# Designing a minibinder against a thiamine phosphate synthase/TenI domain-containing protein

The target, from Gammaproteobacteria: MLGRQAIIGATCHSQLPLAEQAAKEGASYVAFGRFFNSTTKPGAPAASLELLDQARASLHLPICVIGGITLDNAAPLVNHGADLLAVVHGLFGAESAEEVTRRARAFNALFNS

The 81-residue starting binder: MSENEPITIRPFIIKGEKNPYLGVEAENLKTDELEAYFLEPDSSVDDFMEAYDDLVKGREVSPEYRRKIRDAVEAFYAALR

Predicted complex (target, then binder):
Amino acid sequence: MLGRQAIIGATCHSQLPLAEQAAKEGASYVAFGRFFNSTTKPGAPAASLELLDQARASLHLPICVIGGITLDNAAPLVNHGADLLAVVHGLFGAESAEEVTRRARAFNALFNS
Amino acid sequence: MSENEPITIRPFIIKGEKNPYLGVEAENLKTDELEAYFLEPDSSVDDFMEAYDDLVKGREVSPEYRRKIRDAVEAFYAALR
């Protein structure tokens, strides 16, 4: 039985000022992306590890990272302060429940390293 | 978040003190607002899907996508429990 209300966050793309404003407005968490395999949109900068370092220094909210995240590229994001990993393709790309299991355990090891 | 505004809905893995656990979020594509549930580590697959369905709020979402999420969540919980 789900008795809790949803919490409110904000997607801030690659812009720290958007995250700082969302925190002022009462957001409970912020998200940055896209980090990897971004679209071909001209002039739209990808989110960066420097952005995460700046956000961690400035904010006291959970930080979610989005965009092309897999086991192969997630460790630097965690090391630079990501608390939440949006990894839909990294889990759903698996061809079997056994492979989802292996990926889930690998992500767990990544957080506990 | 308005039911008429388009969303993207996705699960995420939450760093836990000992083991990771799951949440699910809906991103409003017009406003950049996120709504999310951070599920408890001992939540069931049904608890997760209830949160998912609450975020969807009557929008039309692919039944195939919903099934894929349920299957992946079930496998995730089985892997770490």

The site combines exposed strands with a helical face. Binder strand 1 pairs with the target backbone around L85, strand 3 pairs along target I7 to T11, and helix 2 lies against target residues from F92 to N108.

All structures and outcomes here are computed, not measured. Each variant is compared with the parent sequence, the best design so far. Substitutions are always in the binder, and the residues they contact are the target's.

## The paired strands and their neighbors

Q: K15 bonds to the backbone of target D83, E25 hydrogen-bonds to Y29, and A51 grazes L2. What do K15F, E25L and A51M do?

A: Computed binding goes down sharply. The binder shifts: F15 pairs with target L85, displacing binder I13 to target V87, and the Y29 bond disappears. The new ring may pull the strand out of register by settling near target F107.

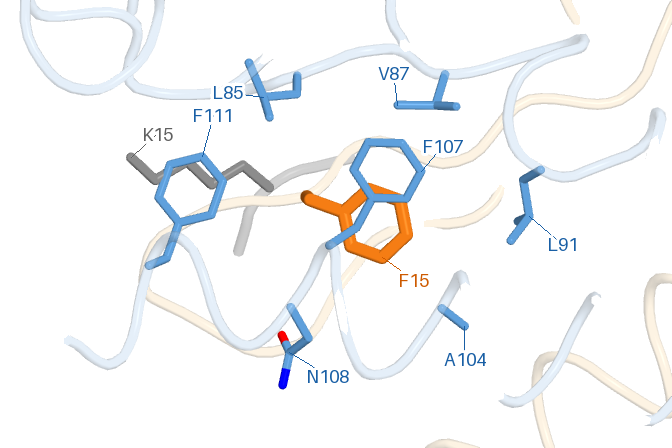
K15F near target L85, F107 and F111, with the old binder laid onto the new pose (old side chain gray, new orange, target blue). These views use one predicted model apiece and draw its polar contacts as dashes; the text goes by what most predictions agree on, which may be fewer bonds.

Q: R10 rests on target I66 and V88, F12 covers L84 and A86, and E40 forms a salt bridge with R4. What about R10K, F12W and E40R?

A: The variant is predicted to bind far worse, and no reliable pose emerges. Tryptophan may crowd the strand, while arginine could repel target R4.

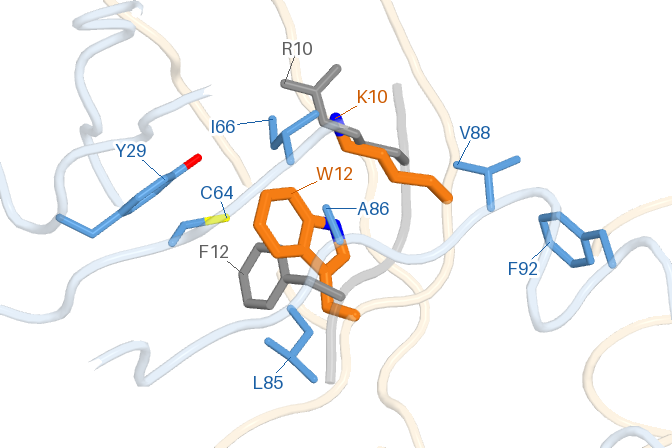
F12W and R10K beside target I66, A86 and V88.

Q: P20 meets target N108 and F111, E27 meets T11, and F38 lies against I7, Y29 and L84. How do P20V, E27H and F38V fare?

A: They are predicted to be strongly deleterious, leaving the binder's placement uncertain. Valine may be too small to cover the ring's hydrophobic patch.

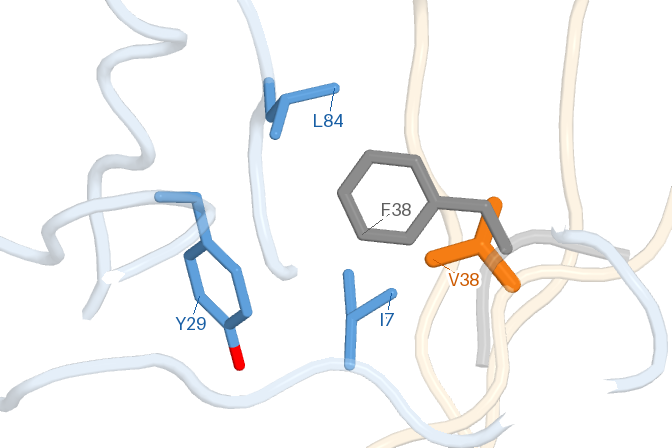
F38V with target I7, Y29 and L84.

Q: Suppose that ring stays aromatic, with F38Y joined by D47I and I69F? D47 brushes target M1, and I69 contacts F92.

A: Computed binding goes down. Y38 keeps only target L84, F69 loses its contact, and the R4 salt bridge goes. The patch may accommodate a hydroxyl poorly.

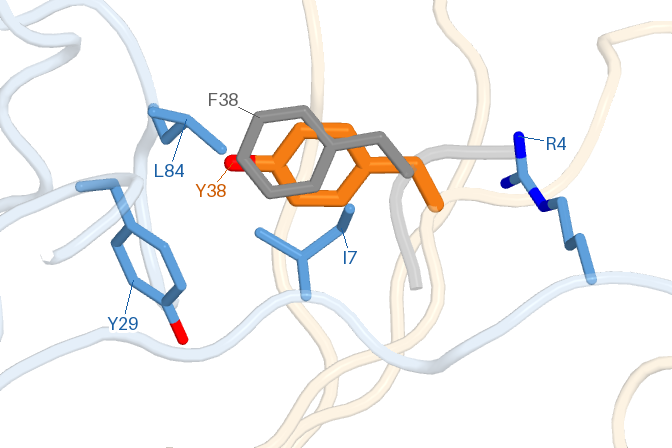
F38Y among target R4, I7, Y29 and L84.

Q: N19, A51 and L55 only skim target N108, L2 and A6, respectively. Do N19L, A51I and L55D matter?

A: Predicted binding is much worse, with no dependable pose. Such faint contacts do not explain it, though aspartate might destabilize binder helix 1.

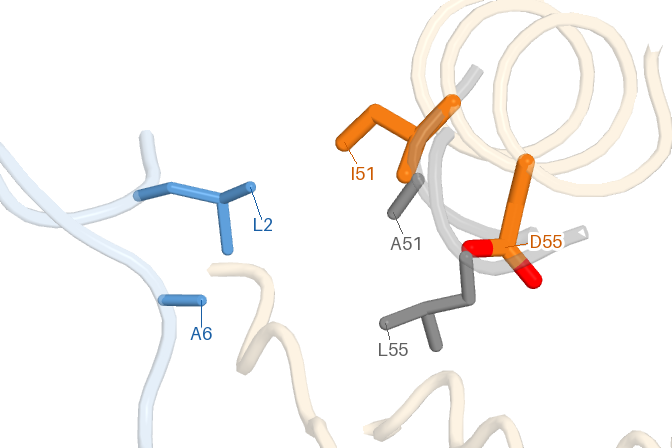
A51I and L55D near target L2 and A6.

Q: L34 and A36 pair with target G9 and I7, and both touch Y29. What follows from L34I and A36G, plus P20I beside target F111?

A: Computed binding falls steeply, and the complex is poorly defined. Flexible glycine may weaken strand 3, although its effect is not isolated.

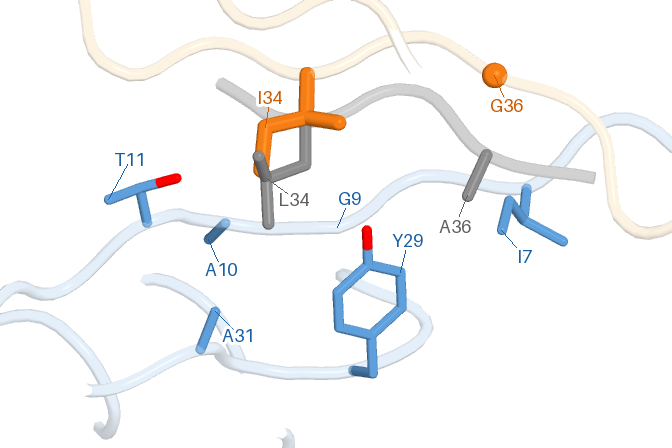
L34I and A36G along target I7, G9 and Y29.

Q: R10 contacts target I66 and V88, E33 contacts I8, and Y37 covers L2, Q5 and A6. What of R10N, E33I and Y37W?

A: The set is predicted to be highly deleterious, giving no trustworthy pose. Asparagine may lack arginine's reach, or tryptophan may be too bulky.

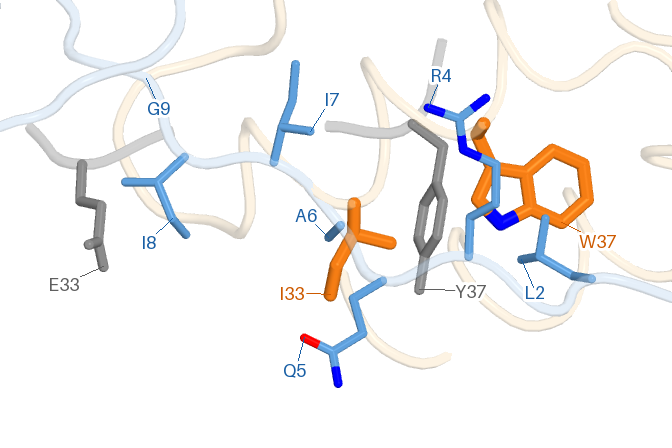
Y37W and E33I near target Q5, A6 and I8, with the variant laid onto the earlier pose.

Q: P11 touches target F92, A36 touches Y29, and E50 engages M1 and L2. Where do P11I, A36G and E50R lead?

A: The variant is predicted to bind much worse. I11 gains a backbone hydrogen bond to target V87, but G36 loses Y29 and R50 disengages. Those losses plausibly outweigh the gain.

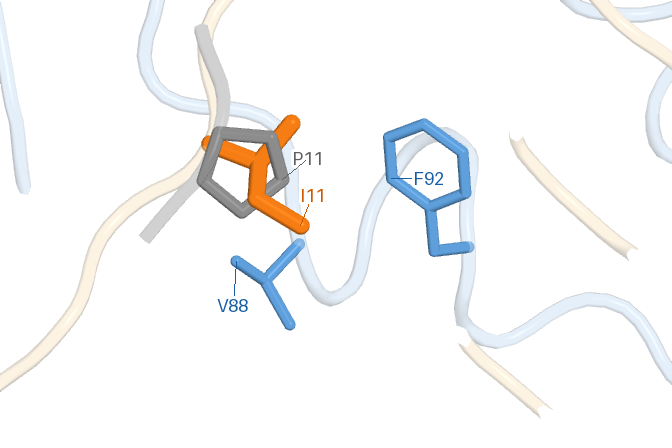
P11I beside target V88 and F92.

## The helical face and the adjoining strands

Q: I13 nestles against target V87, F107 and F111, A75 against A97 and V100, and A79 against T101. What happens with I13Y, A75W and A79Q?

A: Computed binding drops a long way, and the binder cannot be placed reliably. All three side chains grow, probably overfilling a close fit.

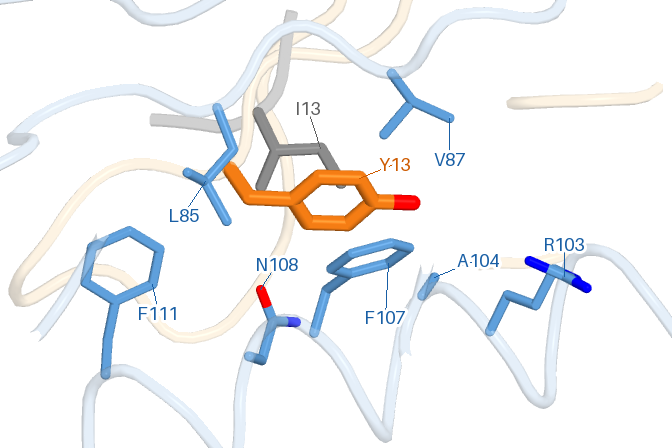
I13Y among target V87, F107 and F111.

Q: N19 grazes target N108, E25 bonds to Y29, and E35 lies on A6 and I8. How about N19Y, E25M and E35D?

A: These are predicted to be very deleterious, with no settled pose. Methionine cannot replace glutamate's hydrogen bond, and aspartate suits strands poorly; either could contribute.

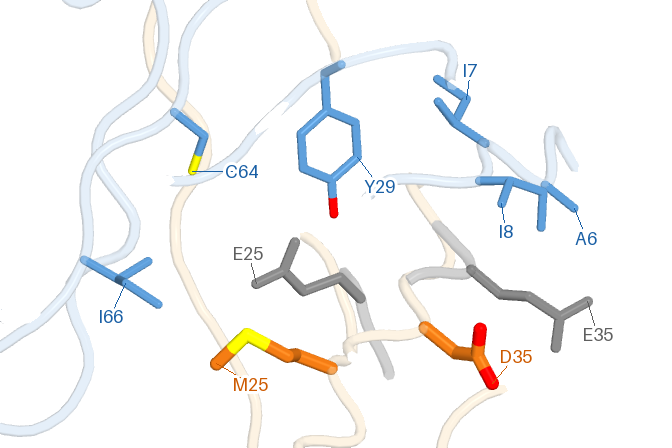
E25M and E35D near target A6, I8 and Y29.

Q: A36 faces target Y29, F76 faces A104, and A79 faces T101. What do A36Q, F76S and A79L bring?

A: Predicted binding is far worse and the pose is doubtful, so the starting design remains the parent sequence. Enlarging the alanines may cause crowding, while serine removes a broad hydrophobic surface.

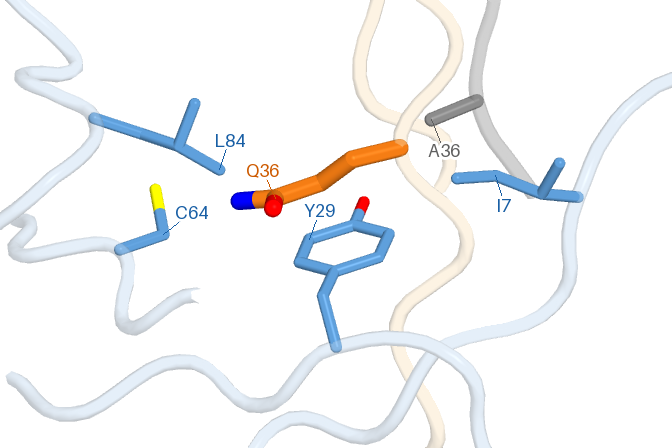
A36Q near target I7 and Y29, with the variant laid onto the earlier pose.

Q: P11 sits on target F92, F12 on L84 and A86, and L80 on N108. What if P11I comes with F12L and L80V?

A: This variant is predicted to bind better and becomes the parent sequence. I11 again bonds to target V87, L12 keeps the ring's partners, and V80 lightly touches A104 and N108. Unlike proline, isoleucine has a backbone NH to donate, so extended strand pairing is a likely contributor.

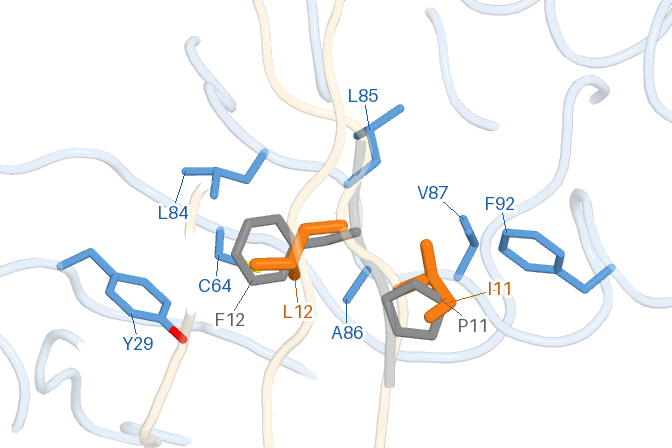
P11I and F12L with target L84, A86, V87 and F92.

## The loops and strand edges

Q: P20 contacts target N108 and F111, D32 bonds to T11 and H13, and E35 now only skims A6 to I8. What do P20V, D32G and E35K do?

A: Computed binding goes up, and all three join the parent sequence. The V20 backbone and neighboring binder N19 now hydrogen-bond to target N108. G32 keeps its T11 bonds but loses H13, and K35 lies against A6 and I8. Replacing proline may free the loop to bond, which suggests that P20V's earlier companions caused that decline.

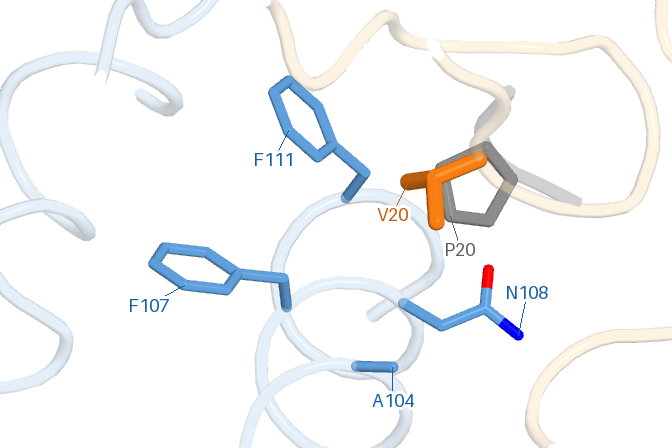
P20V beside target N108 and F111.

Q: I13 pairs with target L85 and touches F107, E27 touches T11, and L39 has no lasting partner. How do I13V, E27D and L39Y compare?

A: They are predicted to be deleterious. V13 trades target F107 for V87, D27 scarcely reaches T11, and Y39 only brushes R4. The shorter side chains at 13 and 27 probably loosen the packing.

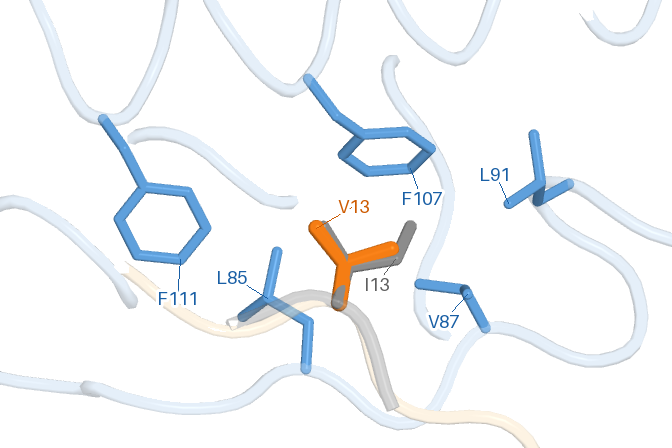
I13V with target L85, V87 and F107.

Q: Y37 now covers target R4, Q5 and A6, E40 has no stable contact, and A72 meets F92. What comes of Y37Q, E40L and A72V?

A: Computed binding goes down. V72 adds target L91 and V100, but Q37 retains only A6, L40 merely grazes M1, and binder G32 loses its backbone pairing with T11. Gains along the helix apparently cannot offset a loosened strand 3.

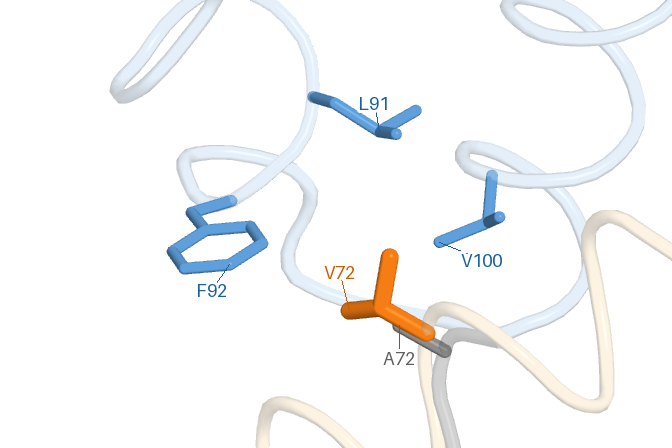
A72V against target L91, F92 and V100.

Q: I11 contacts target V87 and F92, E17 skims N112, and L34 spans G9 to T11 and Y29. What about I11F, E17R and L34A?

A: The combination is predicted to be roughly neutral, and the parent sequence stays. F11 keeps the same partners, R17 has none, and A34 retains only target G9, while binder E27 gains a hydrogen bond to T11. Backbone pairing survives at both strand positions, which may explain the tolerance.

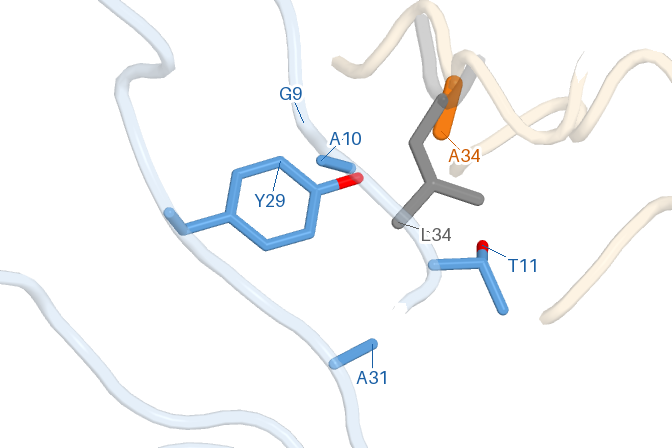
L34A near target G9, A10, T11 and Y29.

Q: V20 engages target N108 and F111, whereas L39 and R59 lack regular partners. What is the effect of V20I, L39F and R59M?

A: The variant is predicted to bind worse. I20 adds target F107 and the other two remain unengaged, so the contacts do not explain the decline.

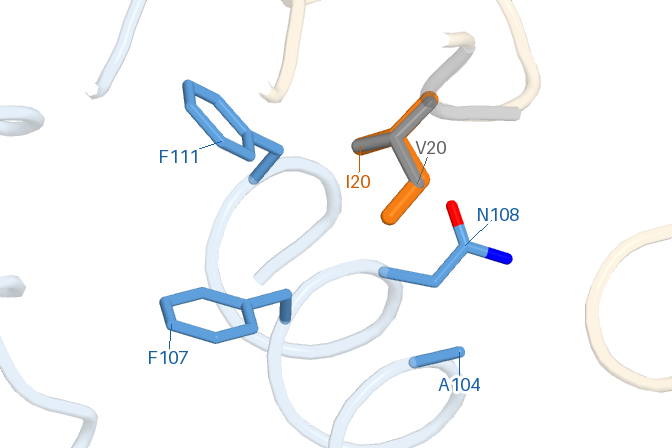
V20I beside target F107, N108 and F111.

Q: The K18 backbone bonds to target N112, N19 bonds to N108, and S43 makes no consistent contact. How do K18T, N19Q and S43W fare?

A: Computed binding goes down. W43 reaches target L2 and R4, but both hydrogen bonds vanish, suggesting that the loop's geometry matters more than the added packing.

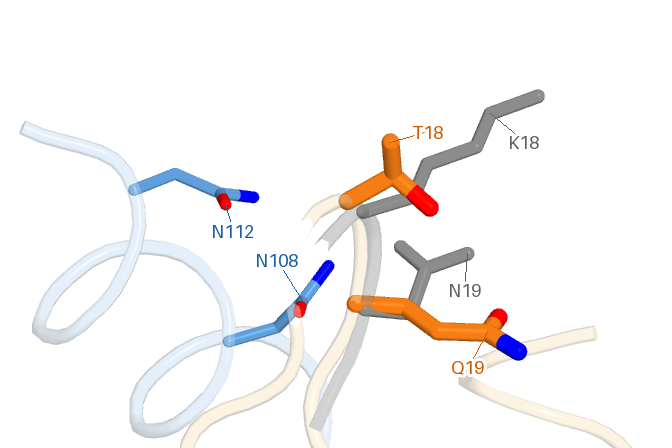
N19Q and K18T with target N108 and N112.

## The whole interface

The best design carries P11I, F12L, P20V, D32G, E35K and L80V. It is predicted to bind far better than the start, with a confidently modelled interface.

Its sequence: MSENEPITIRILIIKGEKNVYLGVEAENLKTGELKAYFLEPDSSVDDFMEAYDDLVKGREVSPEYRRKIRDAVEAFYAAVR

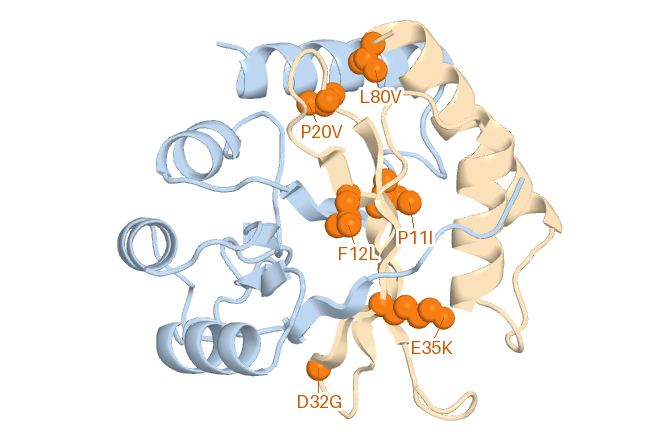
The final complex, with the target pale blue, the binder pale orange and side chains that differ from the start as orange spheres.

The predictions favor backbone pairing on two fronts: binder positions 11, 13 and 15 with target V87, L85 and D83, and positions 32, 34 and 36 with target T11, G9 and I7. They also favor hydrophobic residues with a free backbone NH at 11 and 20, and asparagine at 19 to bond with target N108.

Around that framework, the preferred binder has isoleucine at 13, leucine at 12, long polar side chains at 10, 15, 25 and 27, alanine at 36, and aromatic rings at 37, 38 and 76. Small residues at 75 and 79 fit against the target helix.

Because substitutions come in groups, these individual preferences are inferences. Together they argue against crowding snug positions, trimming the aromatic contacts, placing a charge at binder L55, or gaining side-chain packing at the cost of strand register and hydrogen bonds.